The target was a bacterial transcriptional regulator of the ArsR family.

Target sequence: MWLLSLMAYHSTSLAALFHALSDPTRLAVTEALCDGPQPVSRLAAPHDMALPSFLKHLKVLEAAGVTTSEKQGRTRIVALRTERLAEGQDWFAERRRLWSDRFDALEAHLDRTQETPK

Starting nanobody, numbered sequentially rather than by an antibody scheme: EVQLVESGGGLVQAGGSLRLFCAASGFTVSSYGMAWLRQAPGKRREWVATIYRKGIIYYADSVKDRFTISRDNAKNTVSLQMNSLKPEDTAIYFCARMTTISVPWDLENYGYWGQGTQVTVSS

A model of the two together, with the target as the first chain:
């Protein structure tokens, strides 16, 4: 039972990851965090929206496991969870590997069927 | 091969200053988060300071305003300037490279370590 739940969780987890990153604001925040952890106020500054609206975006990212946050003194620091992004990277890498295998198989087939008329 | 070699440790009186150096080889220091951590006798290793690729810097509260982390990309080194030293700063200081761009205070986020350099602050 729990093993099937983990397998289903992984599938929906990737969908949740891509959903969290599909928004321009959340994508921009994720990109900014590639430079290291940052306070919420610094992440919010370039976006033209009220702070409560910006915080909703951070909640979506955290719920999807893309970011974490912790209080450090008076500030809340947001950081990437790079392990989560690696799951998406692995998905794309596997799709590219399958694509390459299909080309190799096609090339092998064409080689076997190519004969010069005599 | 990744290697980190610390130097500059020694004995200093309280209130004094010391500068630590970390020479990196096998990678470029400007491409990773680099940090100093320390371990006092009988205590767990604790985070001191981190500098990220684009120059974002964090310090532990216990060393804030006394220590300065910096990096020399031309020499591929990381430094820790330690001012106003206290006996509590006595520890082995380690240079480390982050394996992720997450928070700097979680030691699981570091994967490569030097052998350390001893700093002893006498009262």
């Amino acid at each position: 039972m729990w093993l099937l739940s983990l397998m289903a969780y992984h599938s929906t987890s990737l969908a949740a990851l891509f959903h969290a990153l599909s928004d321009p604001t959340r994508l921009a925040v994720t990109e900014a965090l590639c430079d290291g952890p940052q306070p919420v106020s610094r992440l919010a500054a370039p976006h033209d929206m009220a702070l409560p609206s910006f915080l909703k975006h951070l909640k979506v990212l955290e719920a999807a496991g893309v970011t974490t946050s912790e209080k450090q003194g008076r500030t809340r620091i947001v950081a990437l969870r790079t392990e989560r992004l690696a799951e998406g990277q692995d998905w794309f890498a596997e799709r590219r590997r399958l694509w390459s295998d299909r080309f190799d198989a096609l090339e092998a087939h064409l080689d076997r069927t190519q004969e010069t008329p005599k | 091969e990744v290697q980190l070699v610390e130097s500059g440790g020694g004995l200093v009186q309280a209130g004094g200053s010391l500068r630590l150096f970390c020479a990196a080889s096998g990678f470029t220091v400007s491409s990773y988060g680099m940090a100093w951590l320390r371990q006092a006798p009988g205590k767990r290793r604790e985070w001191v300071a981190t500098i990220y690729r684009k120059g974002i810097i964090y310090y532990a509260d216990s060393v804030k305003d006394r220590f300065t982390i910096s990096r020399d990309n031309a020499k591929n080194t990381v430094s820790l300037q330690m001012n106003s030293l206290k006996p509590e700063d006595t520890a082995i200081y380690f240079c480390a490279r982050m394996t992720t761009i997450s928070v700097p205070w979680d030691l699981e986020n570091y994967g490569y370590w030097g052998q350390g350099t001893q700093v002893t602050v006498s009262s």

All structures and effects on binding here were predicted computationally, not measured.

## Mutant 1: positions 28, 101 and 106

With serine in place of Thr28, asparagine in place of Ile101 and histidine in place of Asp106, the nanobody ranked better and became the incumbent, the base for subsequent mutants. In CDR3, position 101 traded packing against the target's Cys34, Leu80 and Thr82 for a hydrogen bond to the Cys34 backbone. His106 gained a hydrogen bond to target Glu70, which aspartate may have repelled, while Ser28 made no lasting contact. The individual contributions were not separated here.

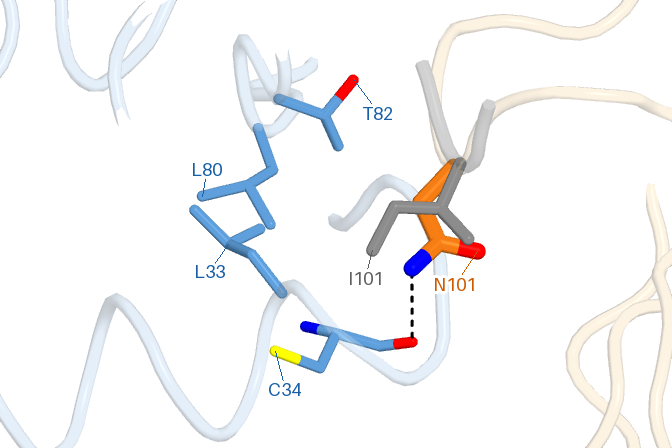
Asparagine (orange) in place of Ile101 (gray), with target Cys34, Leu80 and Thr82 (blue). The close-ups each come from a single predicted structure, whose polar contacts are dashed; the description keeps to bonds found in a majority of the models.

## Mutant 2: position 52

Methionine in place of Tyr52 scored far below the incumbent. This CDR2 ring had rested on Gly36 and Pro37 in a target loop. The mutant could not be placed reliably, perhaps because that surface needs a flat, rigid partner of tyrosine's size.

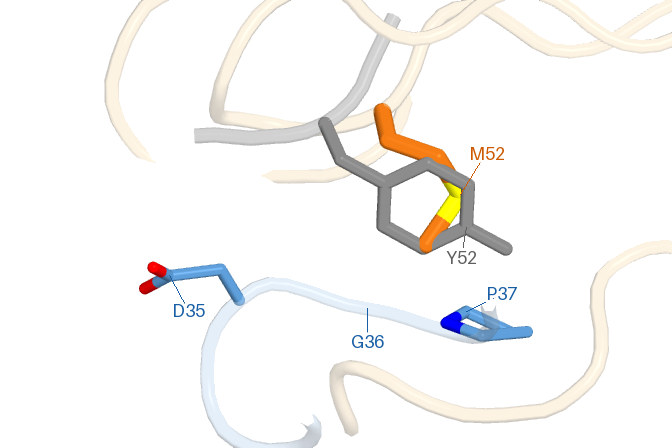
Methionine in place of Tyr52, near target Gly36 and Pro37.

## Mutant 3: positions 52, 53 and 101

Tryptophan in place of Tyr52, aspartate in place of Arg53 and histidine in place of Asn101 greatly reduced predicted binding. No convincing complex emerged. Arg53 had formed a salt bridge with target Asp35, so charge reversal was one suspect, alongside crowding by the two larger side chains.

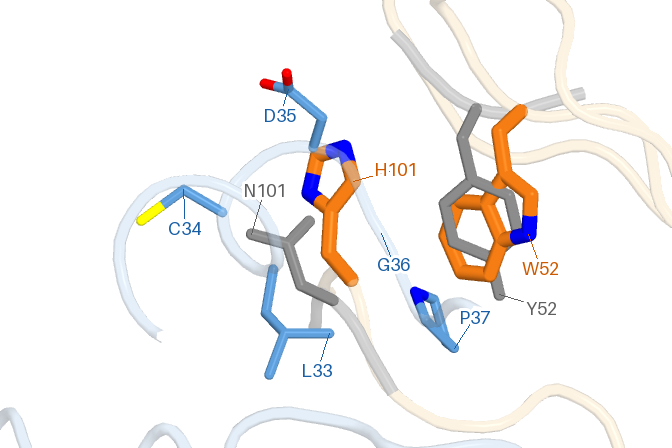
Histidine in place of Asn101 and tryptophan in place of Tyr52, beside target Leu33 to Pro37.

## Mutant 4: position 103

Phenylalanine in place of Val103 came out ahead in the prediction and was carried forward. The CDR3 valine had only grazed the target's Pro37, Glu70, Ile77 and Ala79. The ring packed against all four plus Thr68 and Ser69, apparently filling space between the target's loop and strands.

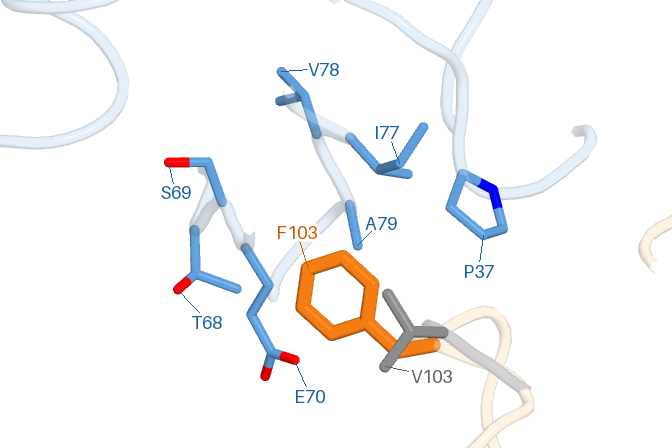
Phenylalanine in place of Val103, among target Pro37, Thr68, Glu70, Ile77 and Ala79.

## Mutant 5: position 28

Threonine in place of Ser28, a reversion in CDR1, left predicted binding essentially unchanged, and serine stayed. Neither residue engaged the target, suggesting that the first mutant owed its gain to CDR3.

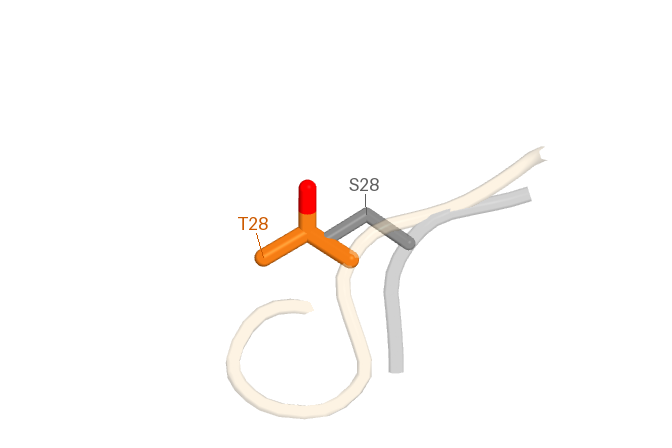
Threonine in place of Ser28, with no target residue near enough to draw.

## Mutant 6: positions 56, 101 and 106

Asparagine in place of Ile56, glycine in place of Asn101 and asparagine in place of His106 ranked far worse. Ile56 had covered target Asp35, Gly36 and Gln38, while the other two had bonded to target Cys34 and Glu70. Glycine may also have loosened CDR3, but without a dependable structure the cause remained open.

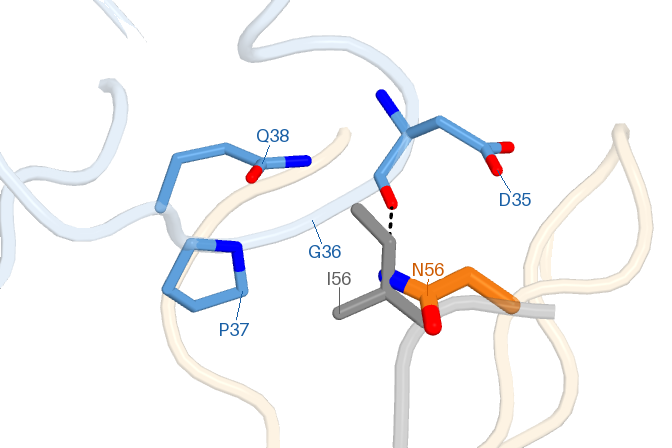
Asparagine in place of Ile56, beside target Asp35 to Gln38.

## Mutant 7: positions 33, 103 and 106

Given alanine in place of Gly33, leucine in place of Phe103 and lysine in place of His106, the nanobody scored below the incumbent. Leucine still reached the target's Glu70, Ile77 and Ala79 but lost Pro37, Thr68 and Ser69. Lys106 made a salt bridge with target Glu70, and Ala33 stayed out of contact. The smaller footprint at 103 was a likely cause, though not tested alone.

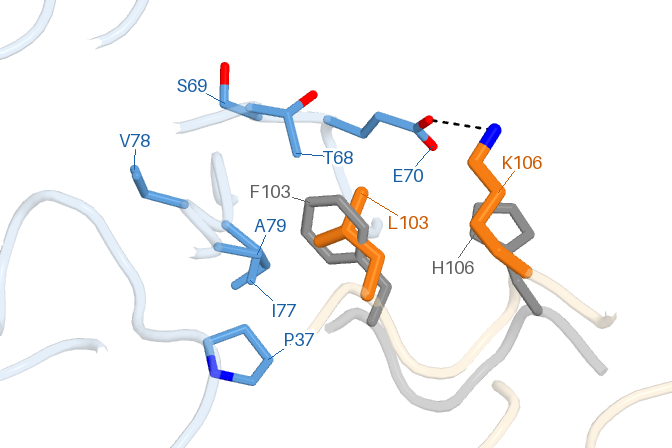
Leucine in place of Phe103 and lysine in place of His106, with target Glu70, Ile77 and Ala79.

## Mutant 8: positions 53, 58 and 102

Glutamine in place of Arg53, arginine in place of Tyr58 and phenylalanine in place of Ser102 ranked about level with the incumbent and were not kept. Position 53 lost its bond to the target's Cys34 backbone. Position 58 let go of target Pro37, but held Ile77 and bonded to Gln72. Meanwhile, Phe102 settled on target Thr68 and Ala79, and binder Lys54 formed a salt bridge with target Asp35. Gains may have offset losses.

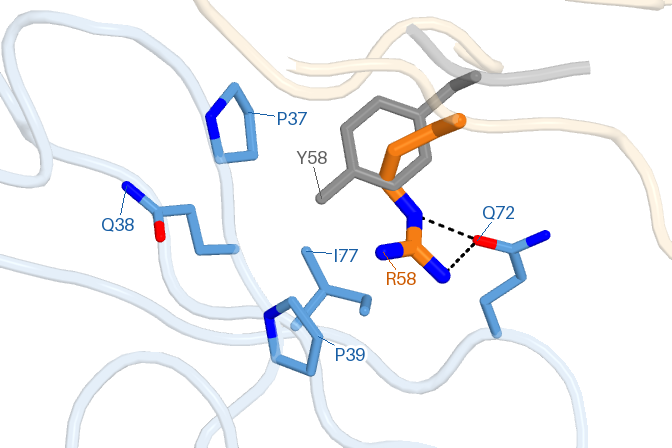
Arginine in place of Tyr58, with target Pro37, Gln72 and Ile77.

## Mutant 9: position 105

Asparagine in place of Trp105 came out far behind in the prediction. The CDR3 tryptophan had hydrogen-bonded to target Glu70 while lying against Gln72 and Ile77. Asparagine managed only a bond to Gln72, presumably a poor substitute for burying a broad ring.

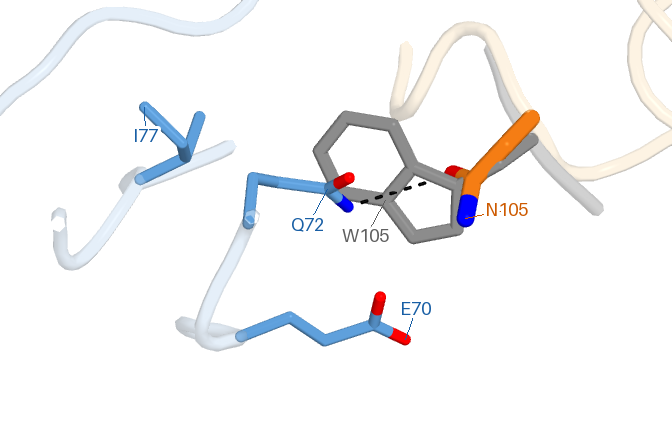
Asparagine in place of Trp105, with target Glu70, Gln72 and Ile77.

## Mutant 10: positions 56, 100 and 102

With alanine in place of Ile56, serine in place of Thr100 and asparagine in place of Ser102, predicted binding hardly moved, and the incumbent stood. Positions 100 and 102 had been marginal contacts anyway. Ala56, however, gave up all of isoleucine's packing on the target loop, suggesting that this packing was dispensable, although a new backbone bond from binder Tyr59 to target Gln72 may have compensated.

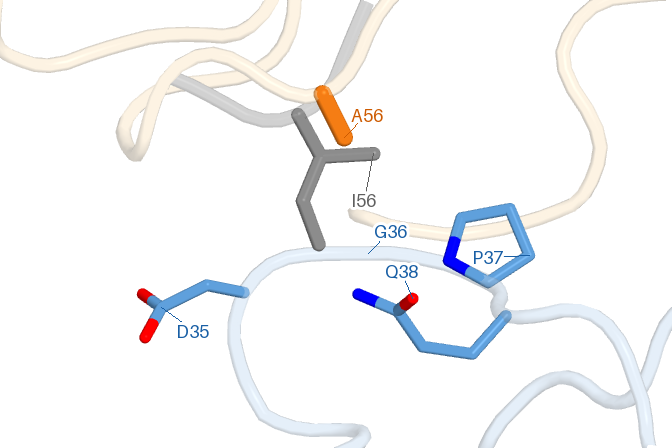
Alanine in place of Ile56, with target Asp35, Gly36 and Gln38.

## Mutant 11: position 58

Glutamine in place of Tyr58 ranked far worse. It preserved the hydrogen bond from CDR2 to the target's Pro37 backbone but lost the packing against Pro37 and Ile77. New contacts elsewhere did not rescue it, implying that the ring's buried surface supplied something the bond alone could not.

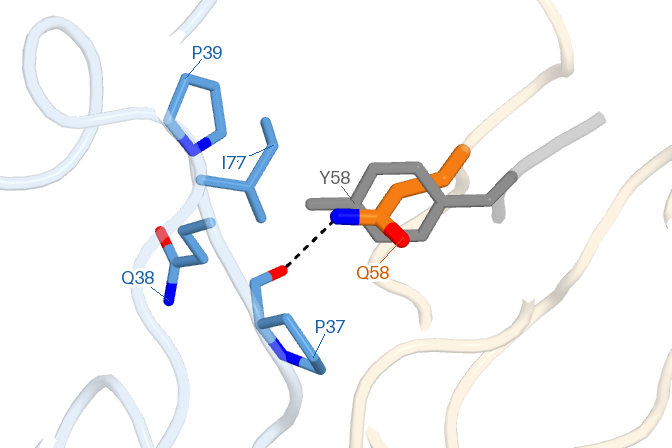
Glutamine in place of Tyr58, with target Pro37 and Ile77.

## Mutant 12: positions 56, 101 and 103

Combining serine in place of Ile56, histidine in place of Asn101 and isoleucine in place of Phe103 sharply reduced predicted binding. The modelled arrangement was too uncertain to interpret. Since a small residue at 56 had been tolerated, suspicion fell more on removing the ring at 103 or disturbing Asn101's bond to target Cys34.

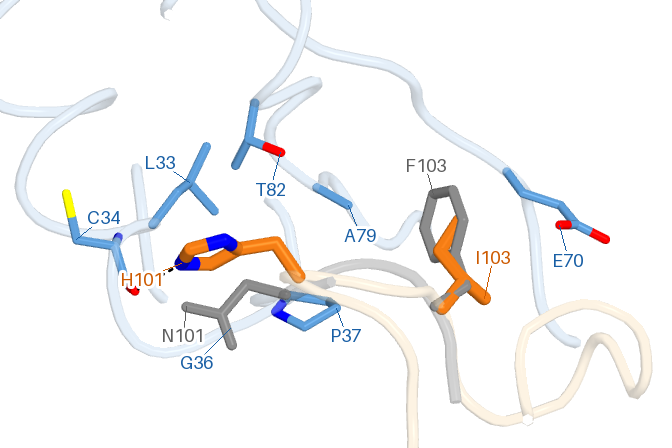
Isoleucine in place of Phe103 and histidine in place of Asn101, with target Cys34, Pro37, Glu70 and Ala79.

## Mutant 13: position 105

Proline in place of Trp105 scored far below the incumbent. It kept none of tryptophan's contacts, and binder Phe103 also lost target Thr68 and Ser69. Besides removing the indole, the replacement may have reshaped CDR3.

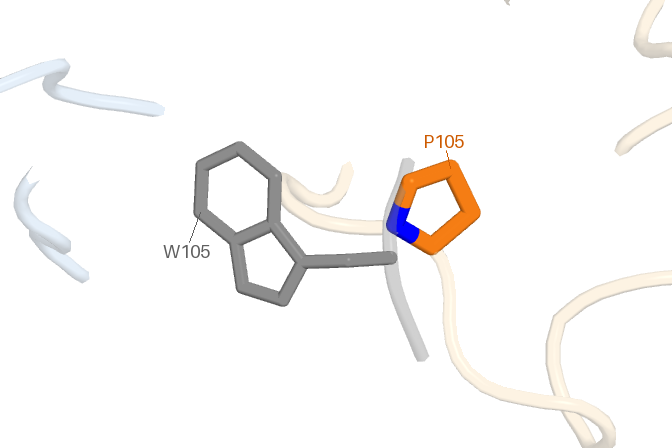
Proline in place of Trp105, with the old binder overlaid on the new pose and no target residue within drawing range.

## Mutant 14: position 102

Glycine in place of Ser102 made no clear difference to the ranking and was not adopted. Both residues merely brushed the target around Pro37 and Ala79, so the hydroxyl probably contributed little.

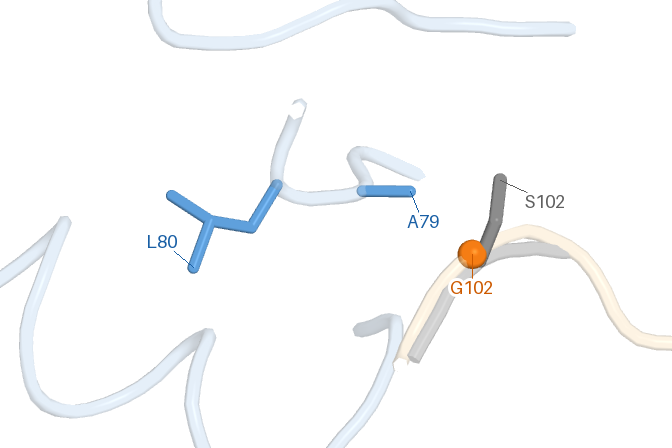
Glycine in place of Ser102, near target Ala79 and Leu80.

## Mutant 15: position 100

Isoleucine in place of Thr100 scored on a par with the incumbent, which was retained. Only a glancing contact with target Thr82 disappeared, consistent with a position at the rim of the interface.

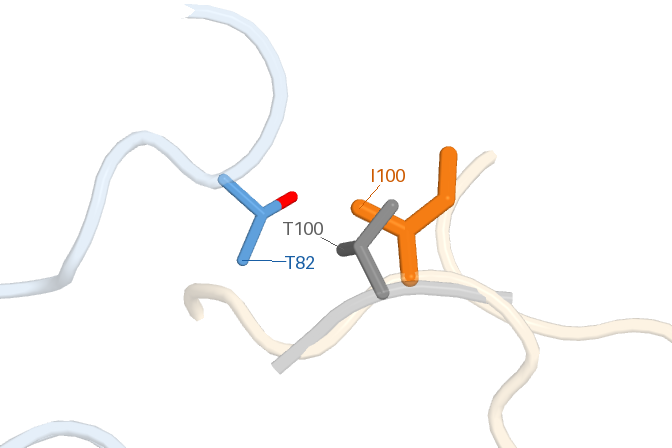
Isoleucine in place of Thr100, near target Thr82.

## Mutant 16: positions 54, 58 and 102

Asparagine in place of Lys54, valine in place of Tyr58 and threonine in place of Ser102 put the mutant far behind in the prediction. Positions 54 and 102 kept their contacts, whereas valine reached neither Pro37 nor Ile77 on the target. Binder Asn101 also lost its bond to target Cys34. Together with mutant 11, this pointed toward the missing tyrosine.

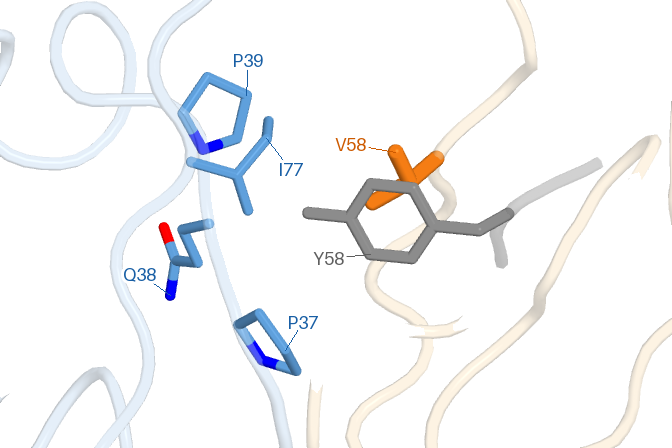
Valine in place of Tyr58, with target Pro37 and Ile77.

## Mutant 17: positions 53, 56 and 103

With lysine in place of Arg53, valine in place of Ile56 and lysine in place of Phe103, the design ranked far worse. No trustworthy binding mode was found. The first two replacements were conservative, so the likeliest problem was a charge where phenylalanine had covered the target's nonpolar Pro37, Ile77 and Ala79.

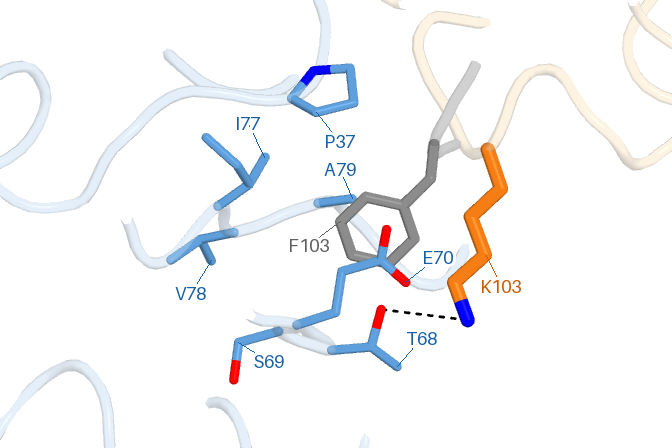
Lysine in place of Phe103, among target Pro37, Glu70, Ile77 and Ala79.

## Mutant 18: position 105

Glutamine in place of Trp105 left predicted binding much reduced. Like asparagine, it bonded to target Gln72 but lost the Glu70 bond and the packing on Gln72 and Ile77. A longer amide apparently could not stand in for the indole either.

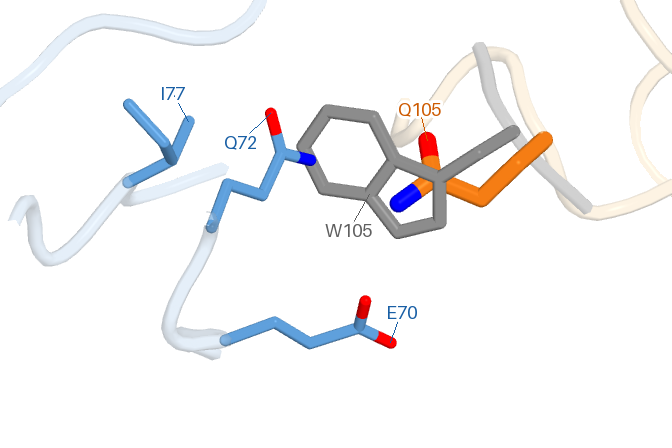
Glutamine in place of Trp105, with target Glu70, Gln72 and Ile77.

## What the predictions favored

The best design was mutant 4, carrying Ser28, Asn101, Phe103 and His106. It ranked far better than the start, and its interface was predicted with moderate confidence.

Final sequence: EVQLVESGGGLVQAGGSLRLFCAASGFSVSSYGMAWLRQAPGKRREWVATIYRKGIIYYADSVKDRFTISRDNAKNTVSLQMNSLKPEDTAIYFCARMTTNSFPWHLENYGYWGQGTQVTVSS

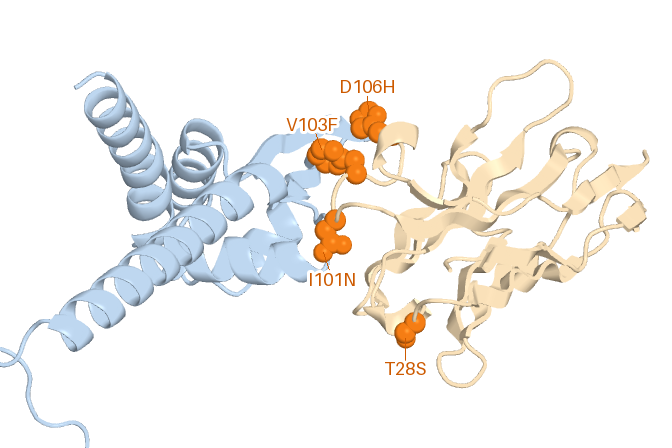
The final complex, with the target pale blue, the binder pale orange and side chains that differ from the start as orange spheres.

Above all, the predictions favored aromatic side chains over the target's Pro37 loop and neighbouring strands: binder Tyr52 on Gly36 and Pro37, Tyr58 and Phe103 each spanning Pro37 and Ile77, and Trp105 on Gln72 and Ile77. Around these, they favored hydrogen-bonding partners for the target's Cys34 backbone and Glu70, supplied by Asn101 and His106, though neither was tested alone.

Binder positions 28, 100 and 102 were permissive, and 53 and 56 each tolerated a replacement in one combination. The thing to avoid was exchanging any of the four aromatics for an aliphatic or polar residue, even one that kept a hydrogen bond. Only arginine at 58 did so without a predicted penalty, and it came with other replacements and new contacts.